The surface of the target, an mRNA interferase, poses a mixed chemical problem. A lysine-rich loop with exposed aromatic rings lies beside helices that carry both hydrocarbon and acidic side chains. A binder must cover the nonpolar groups while leaving the polar ones with water or a suitable partner. Ours is a nanobody of 117 residues. All structures and binding effects described here come from computation, and none has been measured.

Target sequence: MCKRGDIYYVDFGEKAGSEQGGVRPALMVSNNKANKHSPVVTVIPLSARVWKKKYLPTHVQIPLKKSSGLNKPSMALAEQVETLDKTRLGERIGEVLDDMVMEQITVALQIQIGAYAEYN

Starting nanobody: QVQLVESGGGLVQPGGSLRLSCAASRSISGVFIVGWYRQAPGKERESVASHYDIGKTLYADSVKGRFTISRDNAKNTVYLQMNSLKPEDTAVYYCTTGKLYAEEQSWGQGTQVTVSS

Predicted structure:
Amino acid sequence: MCKRGDIYYVDFGEKAGSEQGGVRPALMVSNNKANKHSPVVTVIPLSARVWKKKYLPTHVQIPLKKSSGLNKPSMALAEQVETLDKTRLGERIGEVLDDMVMEQITVALQIQIGAYAEYN
Amino acid sequence: QVQLVESGGGLVQPGGSLRLSCAASRSISGVFIVGWYRQAPGKERESVASHYDIGKTLYADSVKGRFTISRDNAKNTVYLQMNSLKPEDTAVYYCTTGKLYAEEQSWGQGTQVTVSS
């Protein structure tokens, strides 16, 4: 069963503009009750472009020592969150191993979806 | 562009305390997040503490209960109070600030913290 915090390869296909396309690691962020019962999951693409001076409050660093299966330090792009049918999940390559990282992901998603009036 | 200068690092024995300061060249009142990162030699940079303008504060498990992040917007300064220091806290500590719209997240040159007996 896929679980929140898992990292899969996903083929995002062709994308427009600044969206992340192609086959890349993606972080599972849907809750585990949904992951068990729904045909769809929610994921965030990962980028190897870490520690850049230009990034958003929706970007979260994922150090190698705080994850398994990644080849390089990665950055989650919570503003590019999307829903996928489970059949689009490729190989499971690892998981995020650190509670602070997952909490930062949660806050980044809440910022993106407008949960805080300060950002509206 | 915001310039950040960290200070307050040094050599301290295990169990000791340090207070790190991060002075910003411009107002941080509109900054949505402030944070502290650290990097030990040969290791990747890791997040230590994050404070969001909505009042949410996050800490790495390794420092919970020992470290406290705070900010003083009037002084344009971010702080990290570090208590009960351990040798594994040895690293260069960097502060960062982030704006809601991401032209740039700023960080400084860092300040060295060394914890050894």

Residues are numbered sequentially along each chain, without an antibody numbering scheme. Every mutation is in the binder and is made on the current lead, the best design so far, which at first is the starting nanobody.

## Trial 1: Position 53

With Asp53→Gln, in CDR2, the predicted affinity for the target stays about where it was. The aspartate lies against the target's Tyr119 and hydrogen bonds to it, whereas the longer, neutral glutamine only grazes that residue. Removing the charge may offset the lost bond, or the bond may be worth little. We keep the starting design.

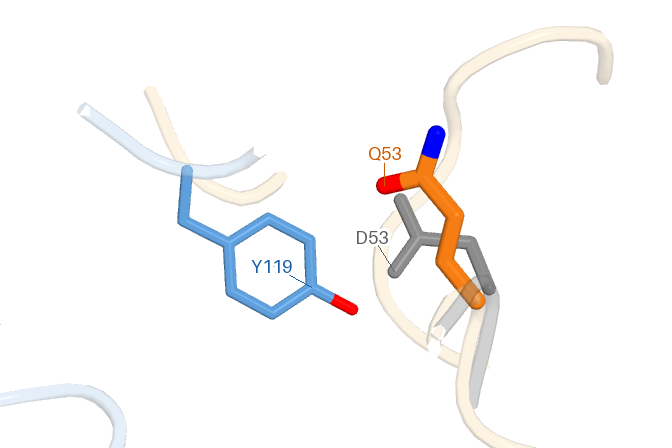
Asp53→Gln beside the target's Tyr119, with the old side chain in gray, the new one in orange and target residues in blue. The close-ups each come from a single predicted structure, whose polar contacts are dashed; the text follows the consensus of the predictions, so the two can differ.

## Trial 2: Positions 54 and 102

The Ile54→Val/Ala102→Gly variant is predicted to bind better than the current lead. In CDR2, Ile54 rests on the target's Tyr116 and Glu118, and the shorter valine keeps only Tyr116. In CDR3, Ala102 brushes the target's Lys54, and glycine brushes Leu56 instead. The binder's Asp53 also loses its hydrogen bond to Tyr119.

These contacts do not explain the gain, and we cannot divide the credit between the mutations. Both are carried forward.

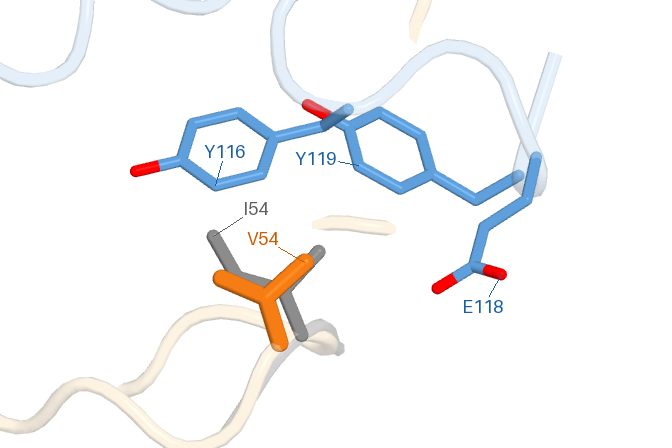
Ile54→Val with the target's Tyr116, Glu118 and Tyr119.

## Trial 3: Positions 54 and 100

For Val54→Tyr/Leu100→Val, predicted affinity is compromised. Tyrosine lies on the target's Tyr116, as valine did. In CDR3, however, Leu100 sits against the target's Ile111, and its shorter replacement just reaches Pro57.

The whole pose shifts. The binder's Ser50 loses its hydrogen bond to the target's Gln104, while Lys56 and Trp107 leave the target's Val107 and Tyr55. New contacts include a salt bridge from the binder's Glu46 to Lys66, but Asp53 now lies near the target's like-charged Glu118. Added bulk at one position or lost reach at the other could be responsible. Neither mutation is kept.

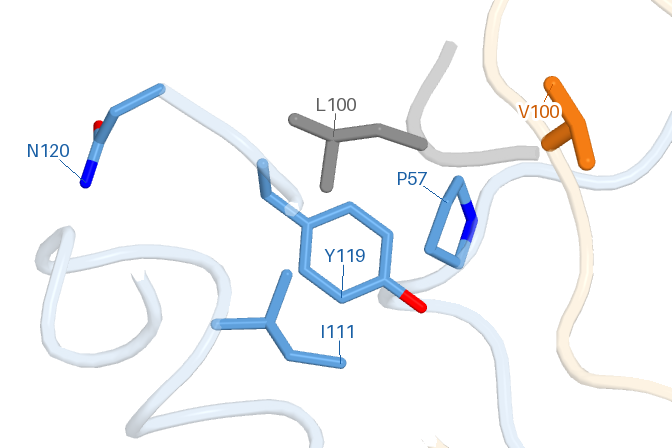
Leu100→Val with the target's Pro57, Ile111, Tyr119 and Asn120.

## Trial 4: Position 100

With Leu100→Met, predicted affinity falls. Methionine trades leucine's contact with the target's Ile111 for Pro57 and Tyr119. The binder's Asp53 regains its hydrogen bond to Tyr119, while its Trp107 loses the target's Tyr55. Branched leucine may fit this nonpolar patch more snugly than a flexible chain, which costs more entropy to hold still. Leucine stays.

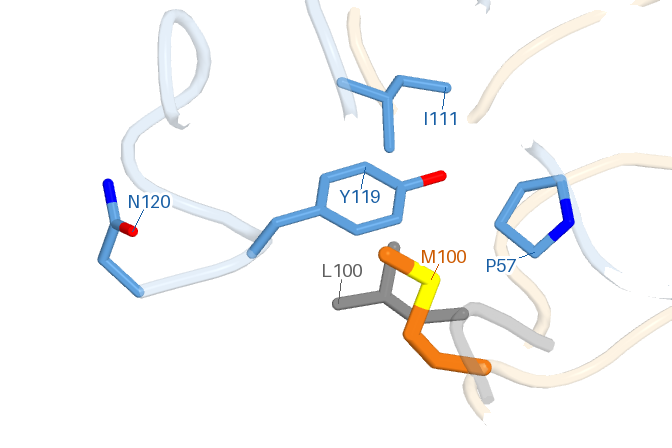
Leu100→Met with the target's Pro57, Ile111, Tyr119 and Asn120.

## Trial 5: Position 54

The Val54→Thr variant is judged far worse than the current lead in predicted binding. Valine lies against the target's Tyr116, but the variant has no reliable pose from which to read contacts. Threonine has nearly the same shape, with a hydroxyl in place of a methyl, so the likely problem is a polar group where the ring favors hydrocarbon. We retain valine.

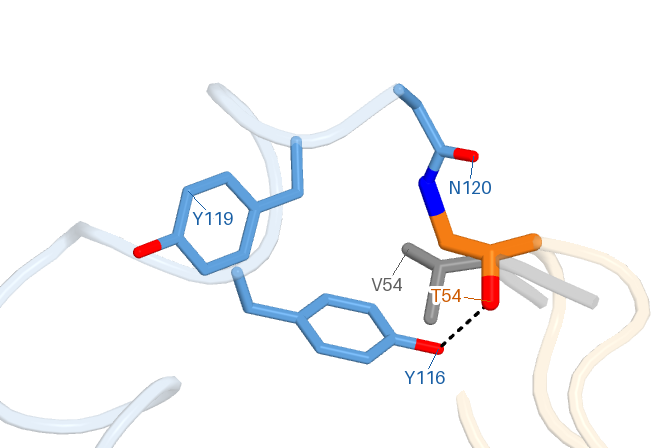
Val54→Thr with the target's Tyr116, Tyr119 and Asn120.

## Trial 6: Position 32

For Phe32→Val, in CDR1, predicted affinity is improved. Phenylalanine contacts the target's Ile111 and Tyr116, while valine settles against Pro57 and Tyr119. The binder's Tyr52 now reaches Ile111, which suggests that removing the large ring lets a neighbor fit more closely.

The gain comes despite the loss of a salt bridge between the binder's Lys56 and the target's Glu103, and of the binder's Trp107 contact with Tyr55. This variant becomes the current lead.

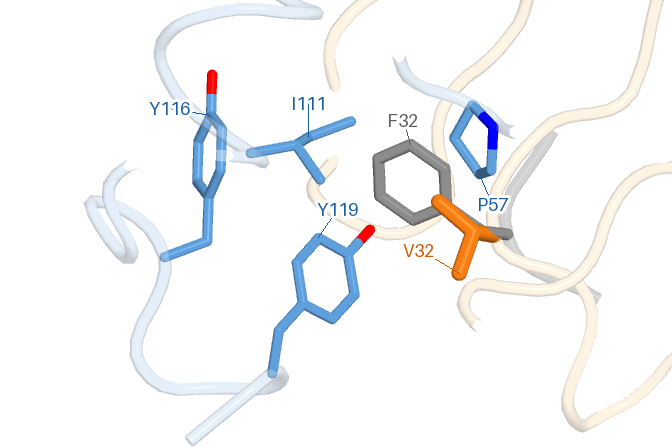
Phe32→Val with the target's Pro57, Ile111, Tyr116 and Tyr119.

## Trial 7: Positions 98 and 105

With Gly98→Lys/Gln105→Glu, both in CDR3, predicted affinity falls sharply. Gly98 has no stable contact with the target, and lysine adds one with Tyr55. Position 105 lies against that same tyrosine before and after, while the binder's Leu100 loses the target's Tyr119.

Lysine brings positive charge toward an already lysine-rich target loop, and replacing glycine restricts the backbone. Either could hurt, as could the new glutamate, and this trial cannot separate them. Both mutations are dropped.

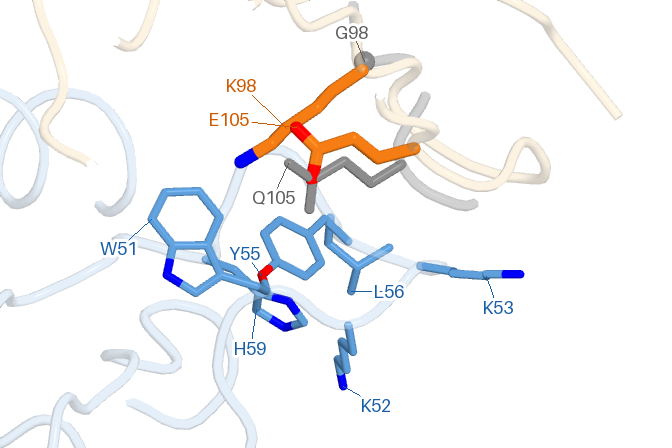
Gly98→Lys/Gln105→Glu with the target's Trp51, Lys52, Lys53, Tyr55, Leu56 and His59.

## Trial 8: Position 32

Compared with the current lead, the Val32→Ile variant is predicted to bind worse. Valine sits against the target's Pro57 and Tyr119, whereas isoleucine only skims Ile111 and Tyr116. The binder's Asp53 gains packing and a hydrogen bond with Tyr116, but its Leu100 loses Tyr119. Isoleucine faces the same target residues as phenylalanine did, which suggests that even one extra carbon is awkward beside Pro57. Valine stays.

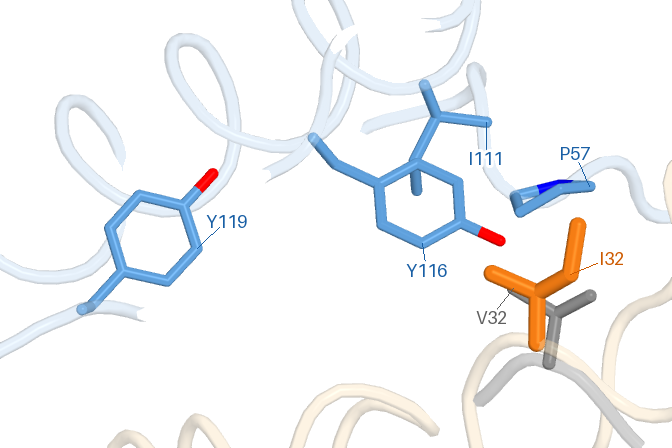
Val32→Ile with the target's Pro57, Ile111, Tyr116 and Tyr119.

## Trial 9: Positions 52 and 104

For Tyr52→Ser/Glu104→Asn, predicted affinity is severely compromised. In the current lead, Tyr52 of CDR2 covers the target's Val107 and Ile111, and Glu104 of CDR3 lies along the target's Lys54. The variant cannot be placed with confidence. Serine is too small to cover the same hydrocarbon surface, and asparagine removes a negative charge beside a lysine, so either could contribute. The lead is unchanged.

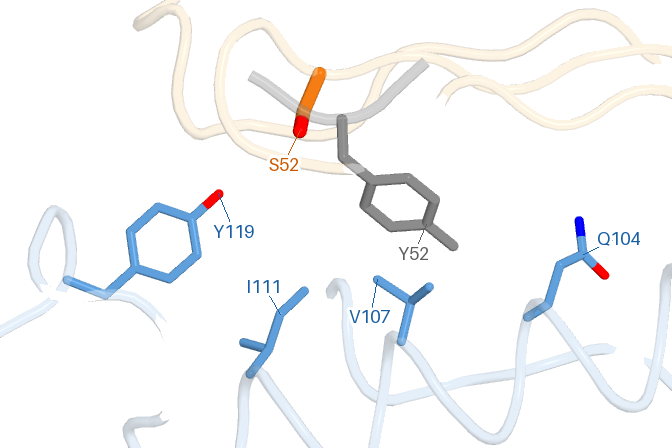
Tyr52→Ser, overlaid on the earlier design's pose, with the target's Gln104, Val107, Ile111 and Tyr119.

## Trial 10: Position 54

With Val54→Ile, predicted affinity holds about level. Valine touches the target's Tyr116 and Tyr119, and isoleucine touches Tyr116 and Ala117. The binder's Val32 and Asp53 gain contacts with Tyr116, the latter through hydrogen bonds, while its Tyr52 loses Ile111 and its Leu100 loses Tyr119.

These exchanges appear to balance, and we keep valine. Since restoring isoleucine costs little here, we should be wary of crediting valine alone for trial 2.

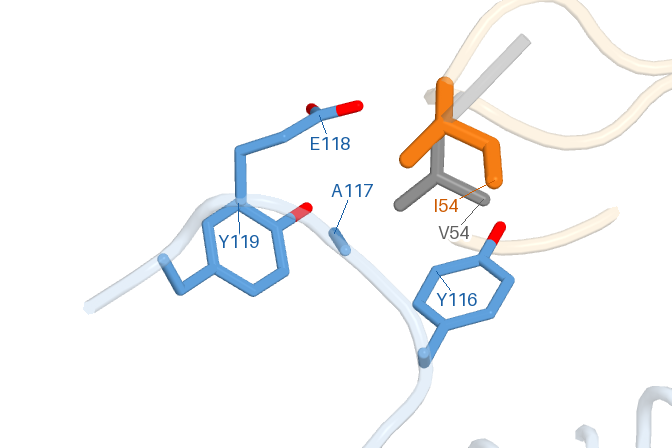
Val54→Ile with the target's Tyr116, Ala117, Glu118 and Tyr119.

## Trial 11: Position 33

The Ile33→Pro variant, altered in CDR1, is predicted to bind far worse than the current lead. Isoleucine rests on the target's Pro57, and no dependable pose emerges with proline. Proline lacks a backbone NH and restricts backbone rotation, so it may distort this segment as well as remove a nonpolar contact. Isoleucine is retained.

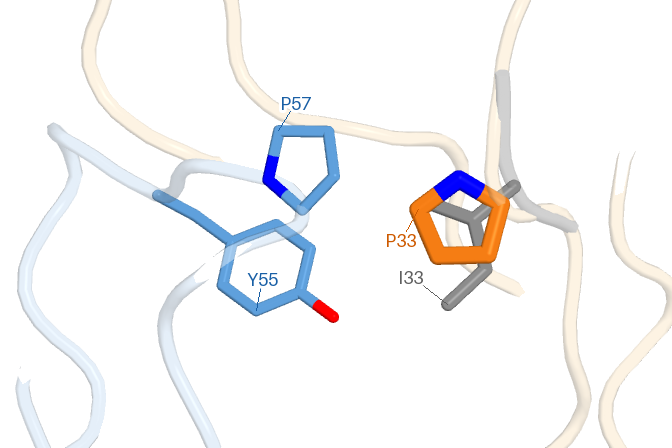
Ile33→Pro, overlaid on the earlier design's pose, with the target's Tyr55 and Pro57.

## Trial 12: Positions 58 and 103

For Leu58→Tyr/Glu103→Gln, predicted affinity is greatly reduced. Leu58 of CDR2 nestles against Met100, Glu103 and Gln104 on a target helix, while the binder's own Glu103, in CDR3, has only a glancing contact with the target's Tyr55. The variant's placement is uncertain. A rigid ring may not fit where leucine does, but the lost charge could also matter. We keep neither mutation.

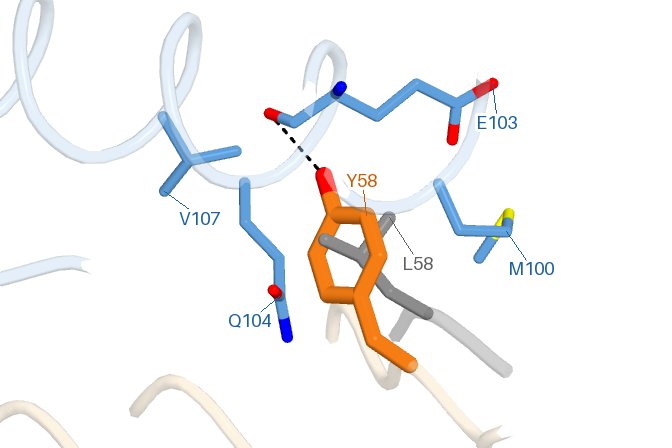
Leu58→Tyr with the target's Met100, Glu103, Gln104 and Val107.

## Trial 13: Position 53

With Asp53→Ser, predicted affinity rises. In the current lead, aspartate touches and hydrogen bonds to the target's Tyr119. Serine keeps a hydrogen bond to that residue and adds one involving the backbone, and the binder's neighboring Val54 gains a backbone hydrogen bond to Tyr119 too.

Glutamine also removed the charge, without a predicted gain, so neutrality alone seems insufficient. A short polar side chain probably lets the loop approach more closely. Ser53 is carried forward.

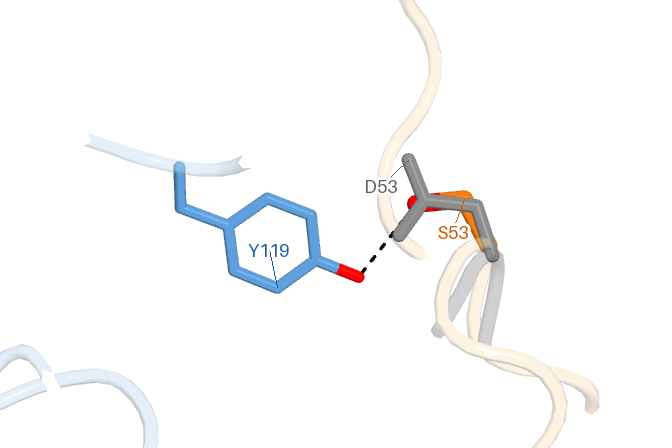
Asp53→Ser beside the target's Tyr119.

## Trial 14: Position 96

Set against the current lead, the Thr96→Tyr variant is judged worse in predicted binding. Both side chains, at the base of CDR3, lie against the target's Tyr55, so the contacts offer no clear explanation. The ring may simply be too bulky for a space that threonine already fills. Threonine stays.

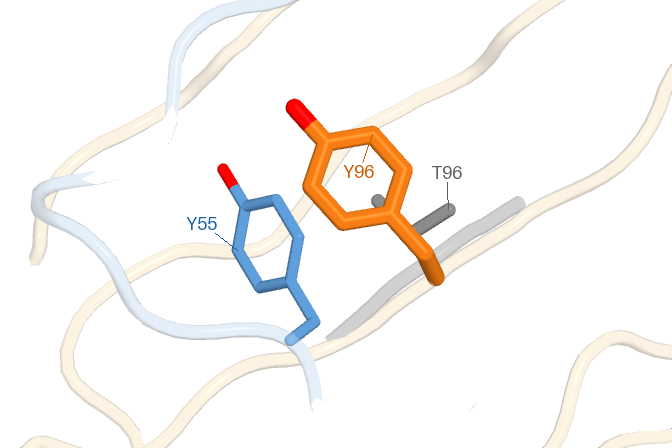
Thr96→Tyr beside the target's Tyr55.

## Trial 15: Position 52

For Tyr52→Pro, predicted affinity is heavily compromised. Tyrosine's cover of the target's Val107 and Ile111 gives way to a model with no trustworthy pose. This time the mutation stands alone, but proline both removes the aromatic ring and constrains the backbone, so either effect could explain the loss. We retain tyrosine.

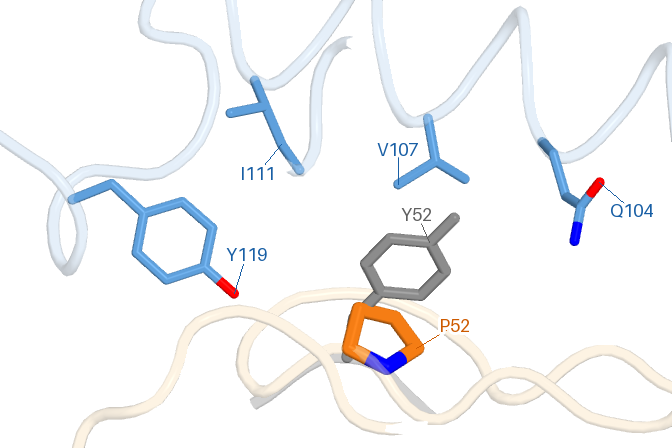
Tyr52→Pro, overlaid on the earlier design's pose, with the target's Gln104, Val107, Ile111 and Tyr119.

## Trial 16: Positions 32 and 101

With Val32→Asp/Tyr101→Arg, predicted affinity rises. Aspartate preserves valine's contacts with the target's Pro57 and Tyr119 and adds a hydrogen bond to Tyr119. In CDR3, Tyr101 only brushes the target's Leu56, and arginine finds no lasting partner. The binder's Leu100 gains contacts with Pro57 and Ile111, while its Val54 loses the backbone hydrogen bond to Tyr119.

Aspartate is compact, like valine, and its new bond is a plausible source of the gain. Arginine could nevertheless act indirectly through CDR3, so the credit belongs to the pair. Both enter the current lead.

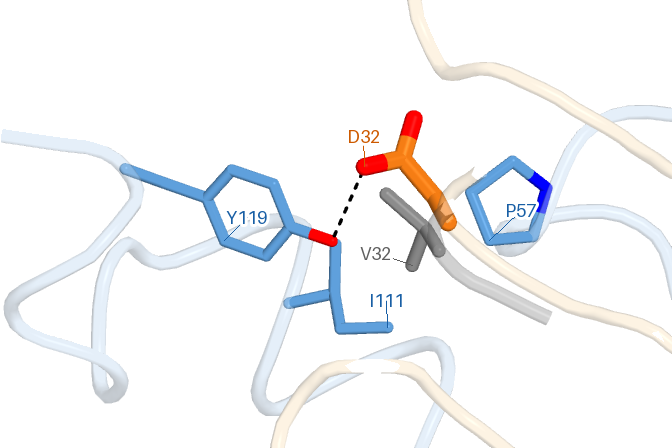
Val32→Asp with the target's Pro57, Ile111 and Tyr119.

## Trial 17: Position 52

The Tyr52→Leu variant is predicted to bind far worse than the current lead. Tyrosine spans the target's Val107 and Ile111, and with leucine the binder has no well-defined pose. Leucine is nonpolar and lacks proline's backbone constraint, so hydrophobicity alone appears inadequate. Taken with serine and proline, it suggests a need for tyrosine's reach and broad ring. Tyrosine stays.

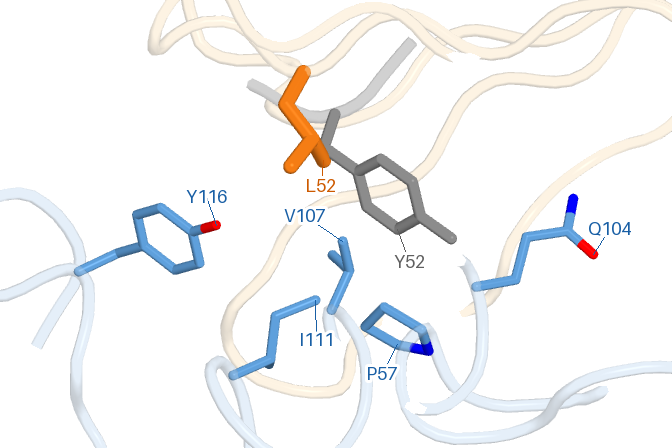
Tyr52→Leu with the target's Pro57, Gln104, Val107, Ile111 and Tyr116.

## What the predictions favor

The best design is the lead from trial 16, which differs from the start by Phe32→Asp/Asp53→Ser/Ile54→Val/Tyr101→Arg/Ala102→Gly. It is predicted to bind far better than the starting nanobody, with a confidently modelled interface.

Final nanobody: QVQLVESGGGLVQPGGSLRLSCAASRSISGVDIVGWYRQAPGKERESVASHYSVGKTLYADSVKGRFTISRDNAKNTVYLQMNSLKPEDTAVYYCTTGKLRGEEQSWGQGTQVTVSS

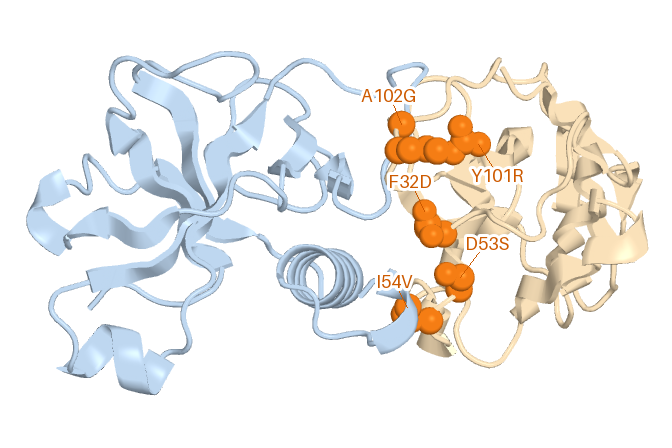
The whole final complex, with the target in pale blue, the binder in pale orange and the side chains that differ from the start as orange spheres.

Around the target's Pro57, Val107, Ile111, Tyr116 and Tyr119, the predictions favor closely fitted side chains. The binder does best with tyrosine at 52 over Val107 and Ile111, leucine at 100 across Pro57, Ile111 and Tyr119, and valine or isoleucine at 54 against Tyr116. Tyr119 also offers hydrogen bonds to short polar residues, namely Ser53 and Asp32, the latter tested only together with Arg101.

The binder's Ile33 and Thr96 meet the target's Tyr55, and its Leu58 lies on the helix bearing Met100. Other modelled contacts were never varied. The binder's Tyr37, Arg45 and Trp107 surround the target's Trp51, its Glu46 pairs with Lys65 and Lys66, and its Ser47 and Ser50 hydrogen bond to Gln104.

The predictions disfavor extra bulk at binder positions 32 and 96, threonine at 54, methionine at 100, proline at 33 and every replacement tried for Tyr52. Lysine at 98 and tyrosine at 58 are suspect, though each was tested only in a pair. Overall, they favor keeping the Tyr52 ring and surrounding it with compact side chains matched to their partners on the target.